Client: The target is a YkgJ family cysteine cluster protein from Thermoproteaceae.

Target sequence: MGKFTCLHCDNCCFFEREEQGPLVFSDEVKRLRRLAKERGVELTFREIKVNGVTMYRWIILGYCPFYDKDNKLCTIHSVKPLACKMYPLLFNPRTGEVLVSKDCPWVEETVKNGGINLSDFPEEAKALHRVVIRLSKGSSNG

Starting minibinder: DKEGKEYFKYLANLSFEEFMEVLKNAEPGYVVRPSEKDPDEKYYVGPIKKGEVIKMPLKPLDN

Here is the predicted structure of the unmutated complex.
């Protein structure tokens, strides 16, 4: 397998439990609500403090309101939250660990074929780097 | 904690190219099975998965 390529599954955009939703920053909440208002949809967020930074758990049950099931794509792809841009990479802000989700079929297949290297995810790592930067500085402080 | 804060600052001060080098040099990943619950899972940035995750320990660049 070469570099990461989305296989157009829905695992990142379908949620069965409230805690599965992505953590987003306050400016991302504002943007998501604006986009949702344009579509007549209301979004639910739950505030959470992470290392002194205010973030929000985006509460989604079922398909994400921006996911197009027919075309299997995110309709806000270019402006999706950092947490969604970095998928299938995950980040533990309590320890600084990077993780990779095996719910992604590309990841699962690549692990079976010889393992995985984080350098295989260059675009996703850009989003991850931005999350790291923001968590180190605190979004409430600017 | 204090050690985690310093590690965040280290990573955050890297250029993207240096950050990618840290990622490239991560130790071989290991799988965490569902029966090995991680108490930090509820704080993960990114969509939380139903199955296994692969932990990829990072090392700082020396020099």
């Amino acid at each position: 397998m070469g570099k990461f390529t989305c296989l157009h599954c829905d695992n990142c955009c379908f949620f069965e439990r409230e805690e599965q939703g992505p953590l987003v920053f306050s400016d991302e909440v504002k943007r998501l609500r604006r986009l949702a208002k344009e579509r007549g949809v209301e979004l639910t967020f739950r505030e959470i403090k992470v290392n002194g930074v205010t973030m929000y758990r985006w509460i989604i049950l079922g398909y994400c309101p921006f996911y197009d099931k027919d075309n299997k794509l995110c309709t806000i792809h270019s402006v999706k939250p950092l947490a969604c841009k970095m998928y299938p990479l995950l980040f533990n802000p309590r320890t600084g660990e990077v993780l990779v989700s095996k719910d992604c079929p590309w990841v699962e297949e690549t692990v079976k074929n010889g393992g995985i290297n984080l350098s295989d995810f260059p675009e996703e790592a850009k989003a991850l780097h931005r999350v790291v930067i923001r968590l180190s500085k605190g979004s409430s402080n600017g | 904690d204090k050690e985690g804060k310093e590690y965040f600052k280290y990573l955050a001060n890297l250029s993207f190219e240096e950050f990618m080098e840290v990622l490239k040099n991560a130790e071989p990943g290991y799988v965490v099975r569902p029966s090995e619950k991680d108490p930090d899972e509820k704080y993960y940035v990114g969509p939380i998965k139903k199955g296994e995750v692969i932990k990829m320990p990072l090392k700082p660049l020396d020099n």

Consultant: Every structure and every verdict on binding here comes from computation rather than experiment.

Client: What does G46L+G51I do to the binder?

Consultant: The modelled interface deteriorates sharply. In the parent, loop residue Gly46 lies against target Ala83 and Leu90, while Gly51's backbone hydrogen-bonds to target Asp103. The variant cannot be placed reliably. Either position may need glycine's smallness or flexibility.

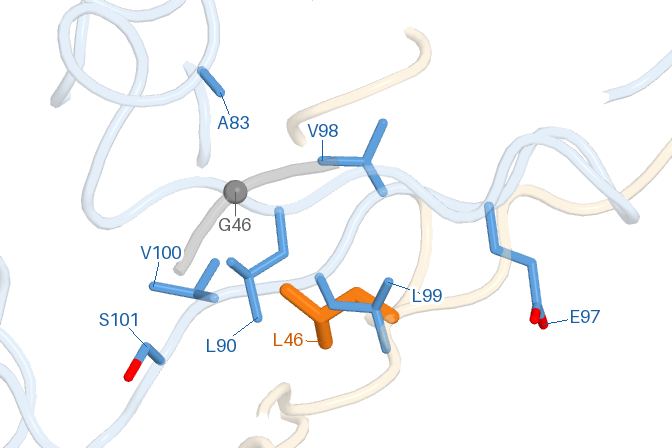
G46L laid onto the parent's pose near target Ala83 and Leu90, with the old residue gray, the new orange and the target blue. Here and below, any dashes link polar atoms that lie close in one sampled model; some don't hold up in repeat predictions, and the text doesn't count them.

Client: And F8L+P47I?

Consultant: The modelled interface improves, making this the parent. In the first helix, Leu8 keeps phenylalanine's contacts with target Phe91, Leu135 and Ser136. In the loop, Ile47 extends proline's packing on target Phe15 and Tyr87 to Cys12, Pro22 and Cys84. It plausibly fills this largely nonpolar pocket better, though the round cannot separate the mutations.

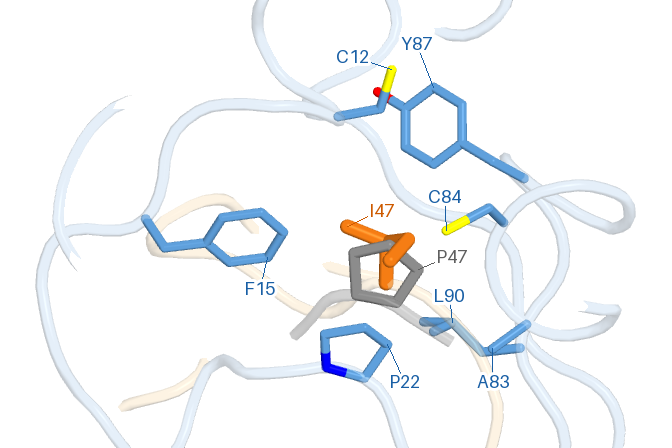
P47I among target Cys12, Phe15, Pro22, Cys84 and Tyr87.

Client: What about E52Y?

Consultant: The modelled interface holds level, so the parent stays. Tyr52 gives up glutamate's salt bridge to target Lys102 but keeps the packing and backbone hydrogen bond, suggesting the charge is dispensable.

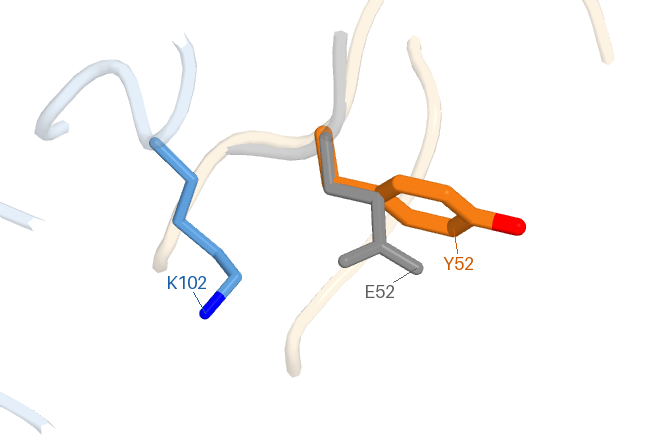
E52Y beside target Lys102.

Client: How does K9T+K42D fare?

Consultant: There is no real change, and neither is kept. Binder position 9 only grazes target Ser136 either way. Position 42 bonds to target Arg57 through its backbone, which may explain why charge reversal is tolerated.

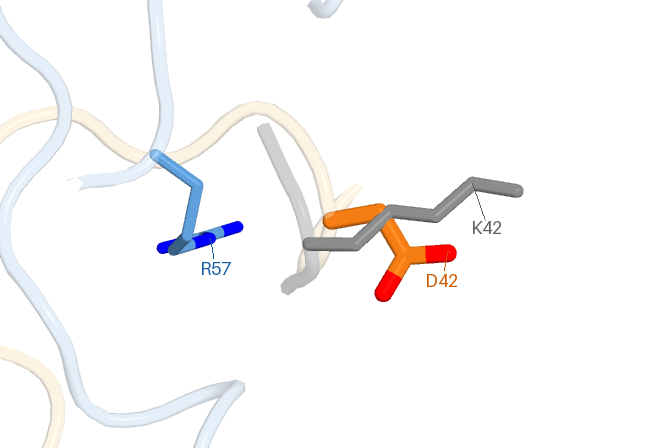
K42D beside target Arg57.

Client: And Y7M+E41Y?

Consultant: This pair improves the modelled interface, and both carry forward. Met7 rests on target Gly96 as tyrosine does, while Tyr41 brushes target Glu19 and Gln20, where glutamate has no lasting contact. Binder Met56 also gains target Val100, but these small shifts offer no clear explanation.

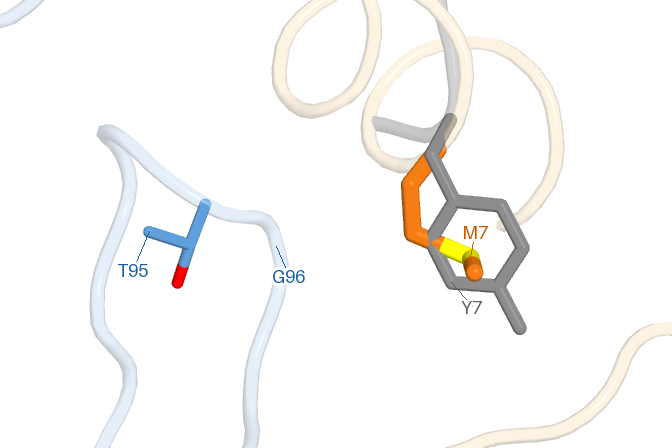
Y7M near target Thr95 and Gly96.

Client: What follows from D40H?

Consultant: The modelled interface is about the same, and Asp40 stays. Histidine still lies against target Arg94 but loses aspartate's hydrogen bond to Asn92, so that bond appears nonessential.

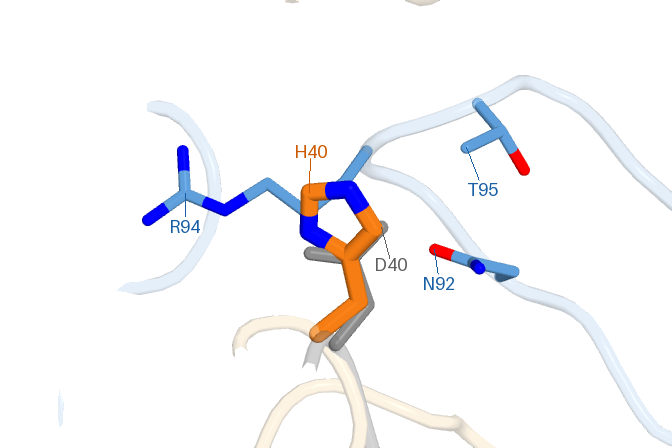
D40H with target Asn92, Arg94 and Thr95.

Client: What about F16Q+G46Y?

Consultant: The modelled interface deteriorates greatly. In the second helix, Gln16 keeps target Lys126 but loses Ala125 and His129. The binder shifts, with Tyr46 meeting target Val98, Val100, Ile116 and Leu118, away from glycine's site. That site probably lacks room for a ring, although neither Gly46 mutation is tested alone.

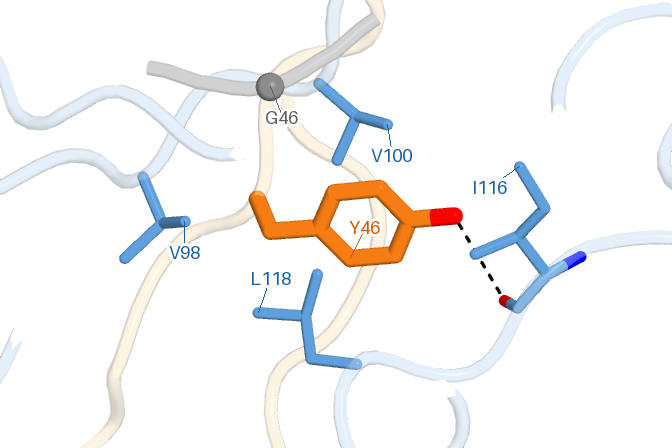
G46Y near target Val98, Val100, Ile116 and Leu118, with the parent laid onto the new pose.

Client: And D1E+V31T?

Consultant: The modelled interface is essentially unchanged, so the parent stands. Before and after, binder position 1 only skims target Arg94, and strand position 31 skims target Lys102.

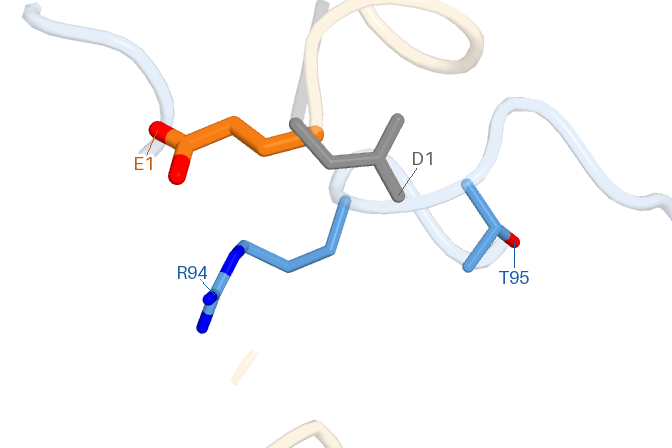
D1E near target Arg94 and Thr95.

Client: How does F19I+K24A do?

Consultant: It brings a large deterioration in the modelled interface. Binder Phe19 spans target Ala125, Leu128 and His129, whereas isoleucine reaches only His129. Ala24 loses lysine's packing on target Ser119 and the backbone bond to Asn117. Both shorter side chains may loosen the second helix's hold.

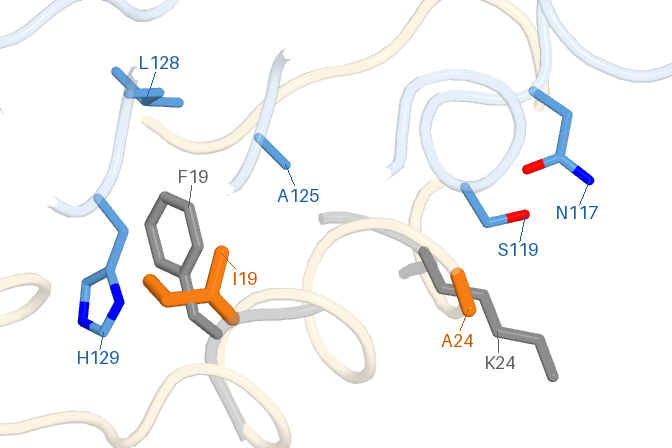
F19I+K24A with target Asn117, Ser119, Ala125, Leu128 and His129.

Client: And F16S+L58Y?

Consultant: The modelled interface stays level, and neither is kept. Ser16 gives up phenylalanine's packing on the target helix, while Tyr58 retains leucine's contact with target Val98 and adds a hydrogen bond to the Gly96 backbone. Loss and gain may cancel, or both may be minor.

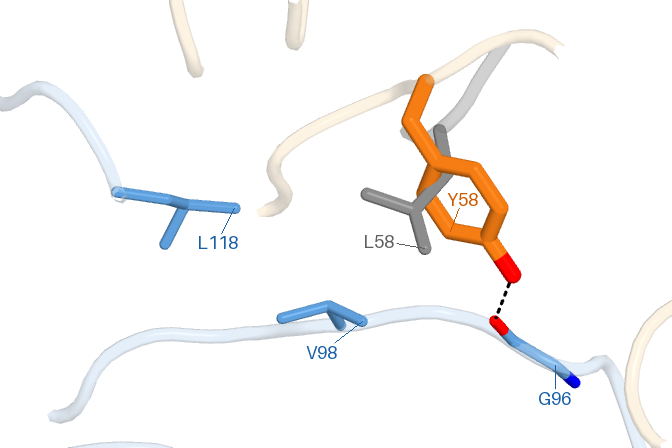
L58Y with target Gly96, Val98 and Leu118.

Client: What does D1S do?

Consultant: The modelled interface improves, and Ser1 joins the parent. Where aspartate hardly reaches target Arg94, serine hydrogen-bonds to that residue's backbone through both its own backbone and its hydroxyl. A short hydrogen-bond donor seems to suit this spot better than either acidic side chain.

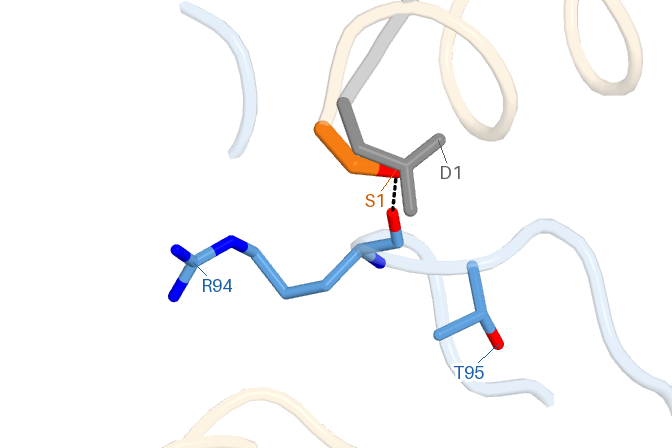
D1S near target Arg94 and Thr95.

Client: And S1A+L23P?

Consultant: Here the modelled interface deteriorates severely. Ala1 keeps the backbone bond to target Arg94 but lacks the hydroxyl. Pro23 loses leucine's packing on target Leu118, and neighbouring binder Lys24 lets go of target Asn117 and Ser119. Proline may distort the second helix, though both mutations could contribute.

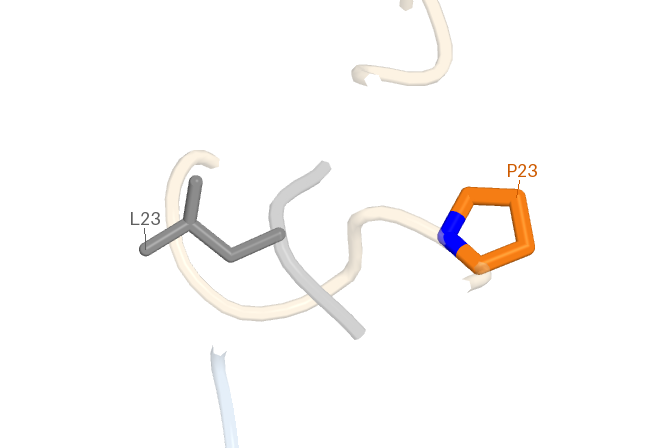
L23P with the parent laid onto the new pose and no target residue close enough to draw.

Client: What about I47P?

Consultant: The modelled interface deteriorates, so Ile47 stays. Proline packs against target Tyr87 alone, giving up Cys12, Phe15, Pro22 and Cys84. This reversal isolates position 47 and supports the idea that filling the pocket matters.

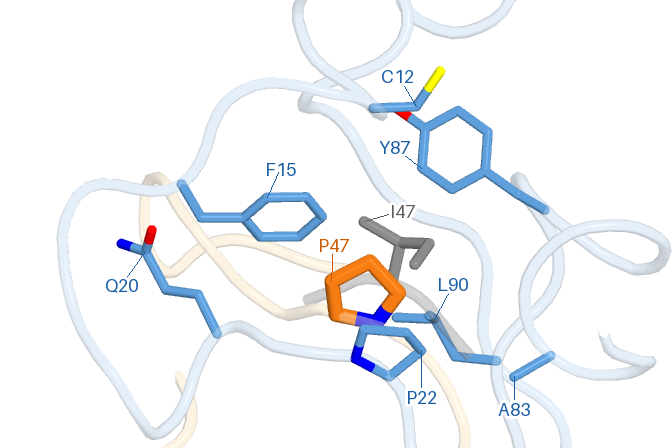
I47P among target Cys12, Phe15, Pro22 and Tyr87.

Client: And I47H+M56F?

Consultant: The modelled interface is comparable, and the parent remains. His47 loses target Phe15 and Pro22 but hydrogen-bonds to the Cys12 backbone. Phe56 preserves methionine's contacts and adds packing on target Val98. Either gain might offset the lost packing.

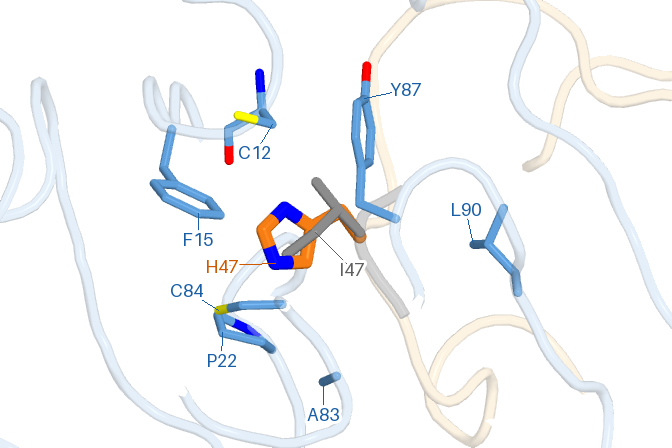
I47H among target Cys12, Phe15, Cys84 and Tyr87.

Client: How does I47Y+E52Q fare?

Consultant: With these, the modelled interface deteriorates. Tyr47 also bonds to the target's Cys12 backbone but loses Pro22 and Cys84, while Gln52 drops the salt bridge to target Lys102. Since E52Y sheds that bridge harmlessly, tyrosine's bulk at position 47 is the likelier cause.

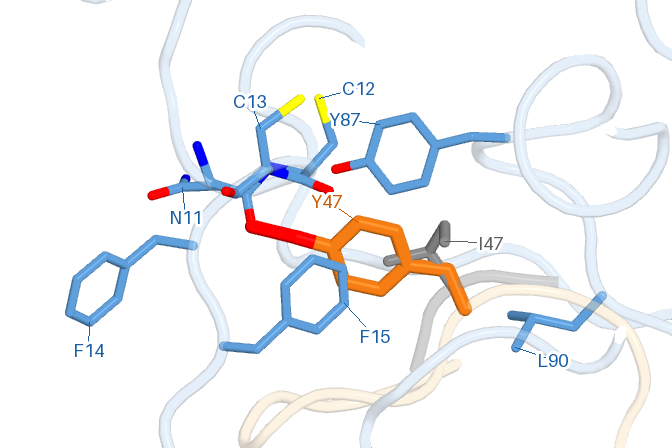
I47Y among target Cys12, Phe15 and Tyr87.

Client: And M7F+I47Q?

Consultant: The modelled interface holds steady, and neither is kept. Phe7 sits on target Gly96 as methionine does. Gln47 trades target Pro22 and Cys84 for a bond to the Cys12 backbone, just as tyrosine does, so contacts alone do not explain their different outcomes. Slimmer, flexible glutamine may fit more easily.

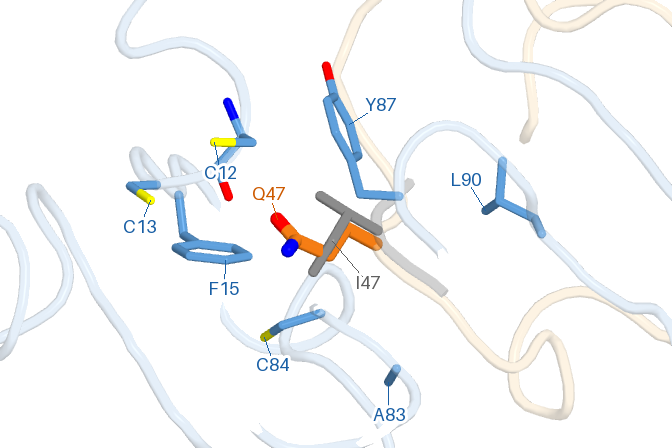
I47Q among target Cys12, Phe15 and Tyr87.

Client: Which design is best overall?

Consultant: The one carrying D1S+Y7M+F8L+E41Y+P47I. Its interface is confidently modelled and predicted to be far better than the starting one.

Its sequence: SKEGKEMLKYLANLSFEEFMEVLKNAEPGYVVRPSEKDPDYKYYVGIIKKGEVIKMPLKPLDN

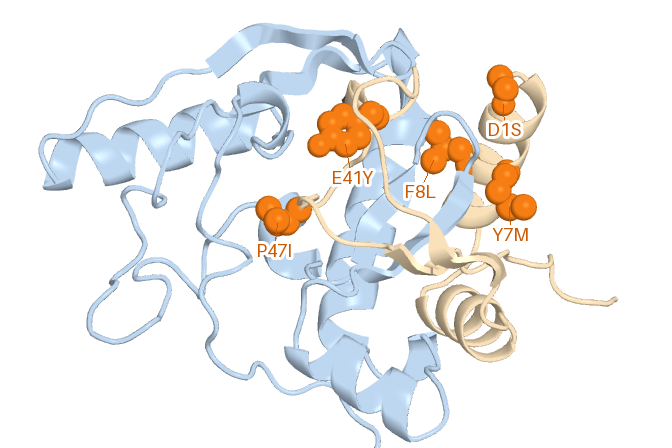
The final complex, with the target pale blue, the binder pale orange and side chains that differ from the start as orange spheres.

Client: What does this target want from a binder?

Consultant: The predictions favor nonpolar packing held in place by backbone hydrogen bonds. The clearest preferences are isoleucine at binder position 47, in the pocket around target Phe15 and Tyr87, and serine at position 1, against the backbone of target Arg94. Histidine and glutamine are tolerated at 47, at least alongside their partner mutations. Met7, Leu8 and Tyr41 belong to the favored design, but their individual worth is unresolved.

In the binder's second helix, the models favor aromatic Phe19, aliphatic Leu23 and long Lys24 against the target stretch from Asn117 to His129. Binder positions 45, 52, 54 and 56 pair their backbones with target Phe91, Lys102, Val100 and Val98, respectively, while charge at binder positions 40, 42 and 52 seems to matter little.

The predictions disfavor proline at 47. From paired mutations only, they also argue against bulk at Gly46 or Gly51, tyrosine at 47, proline at 23, and shortening Phe19 and Lys24 together.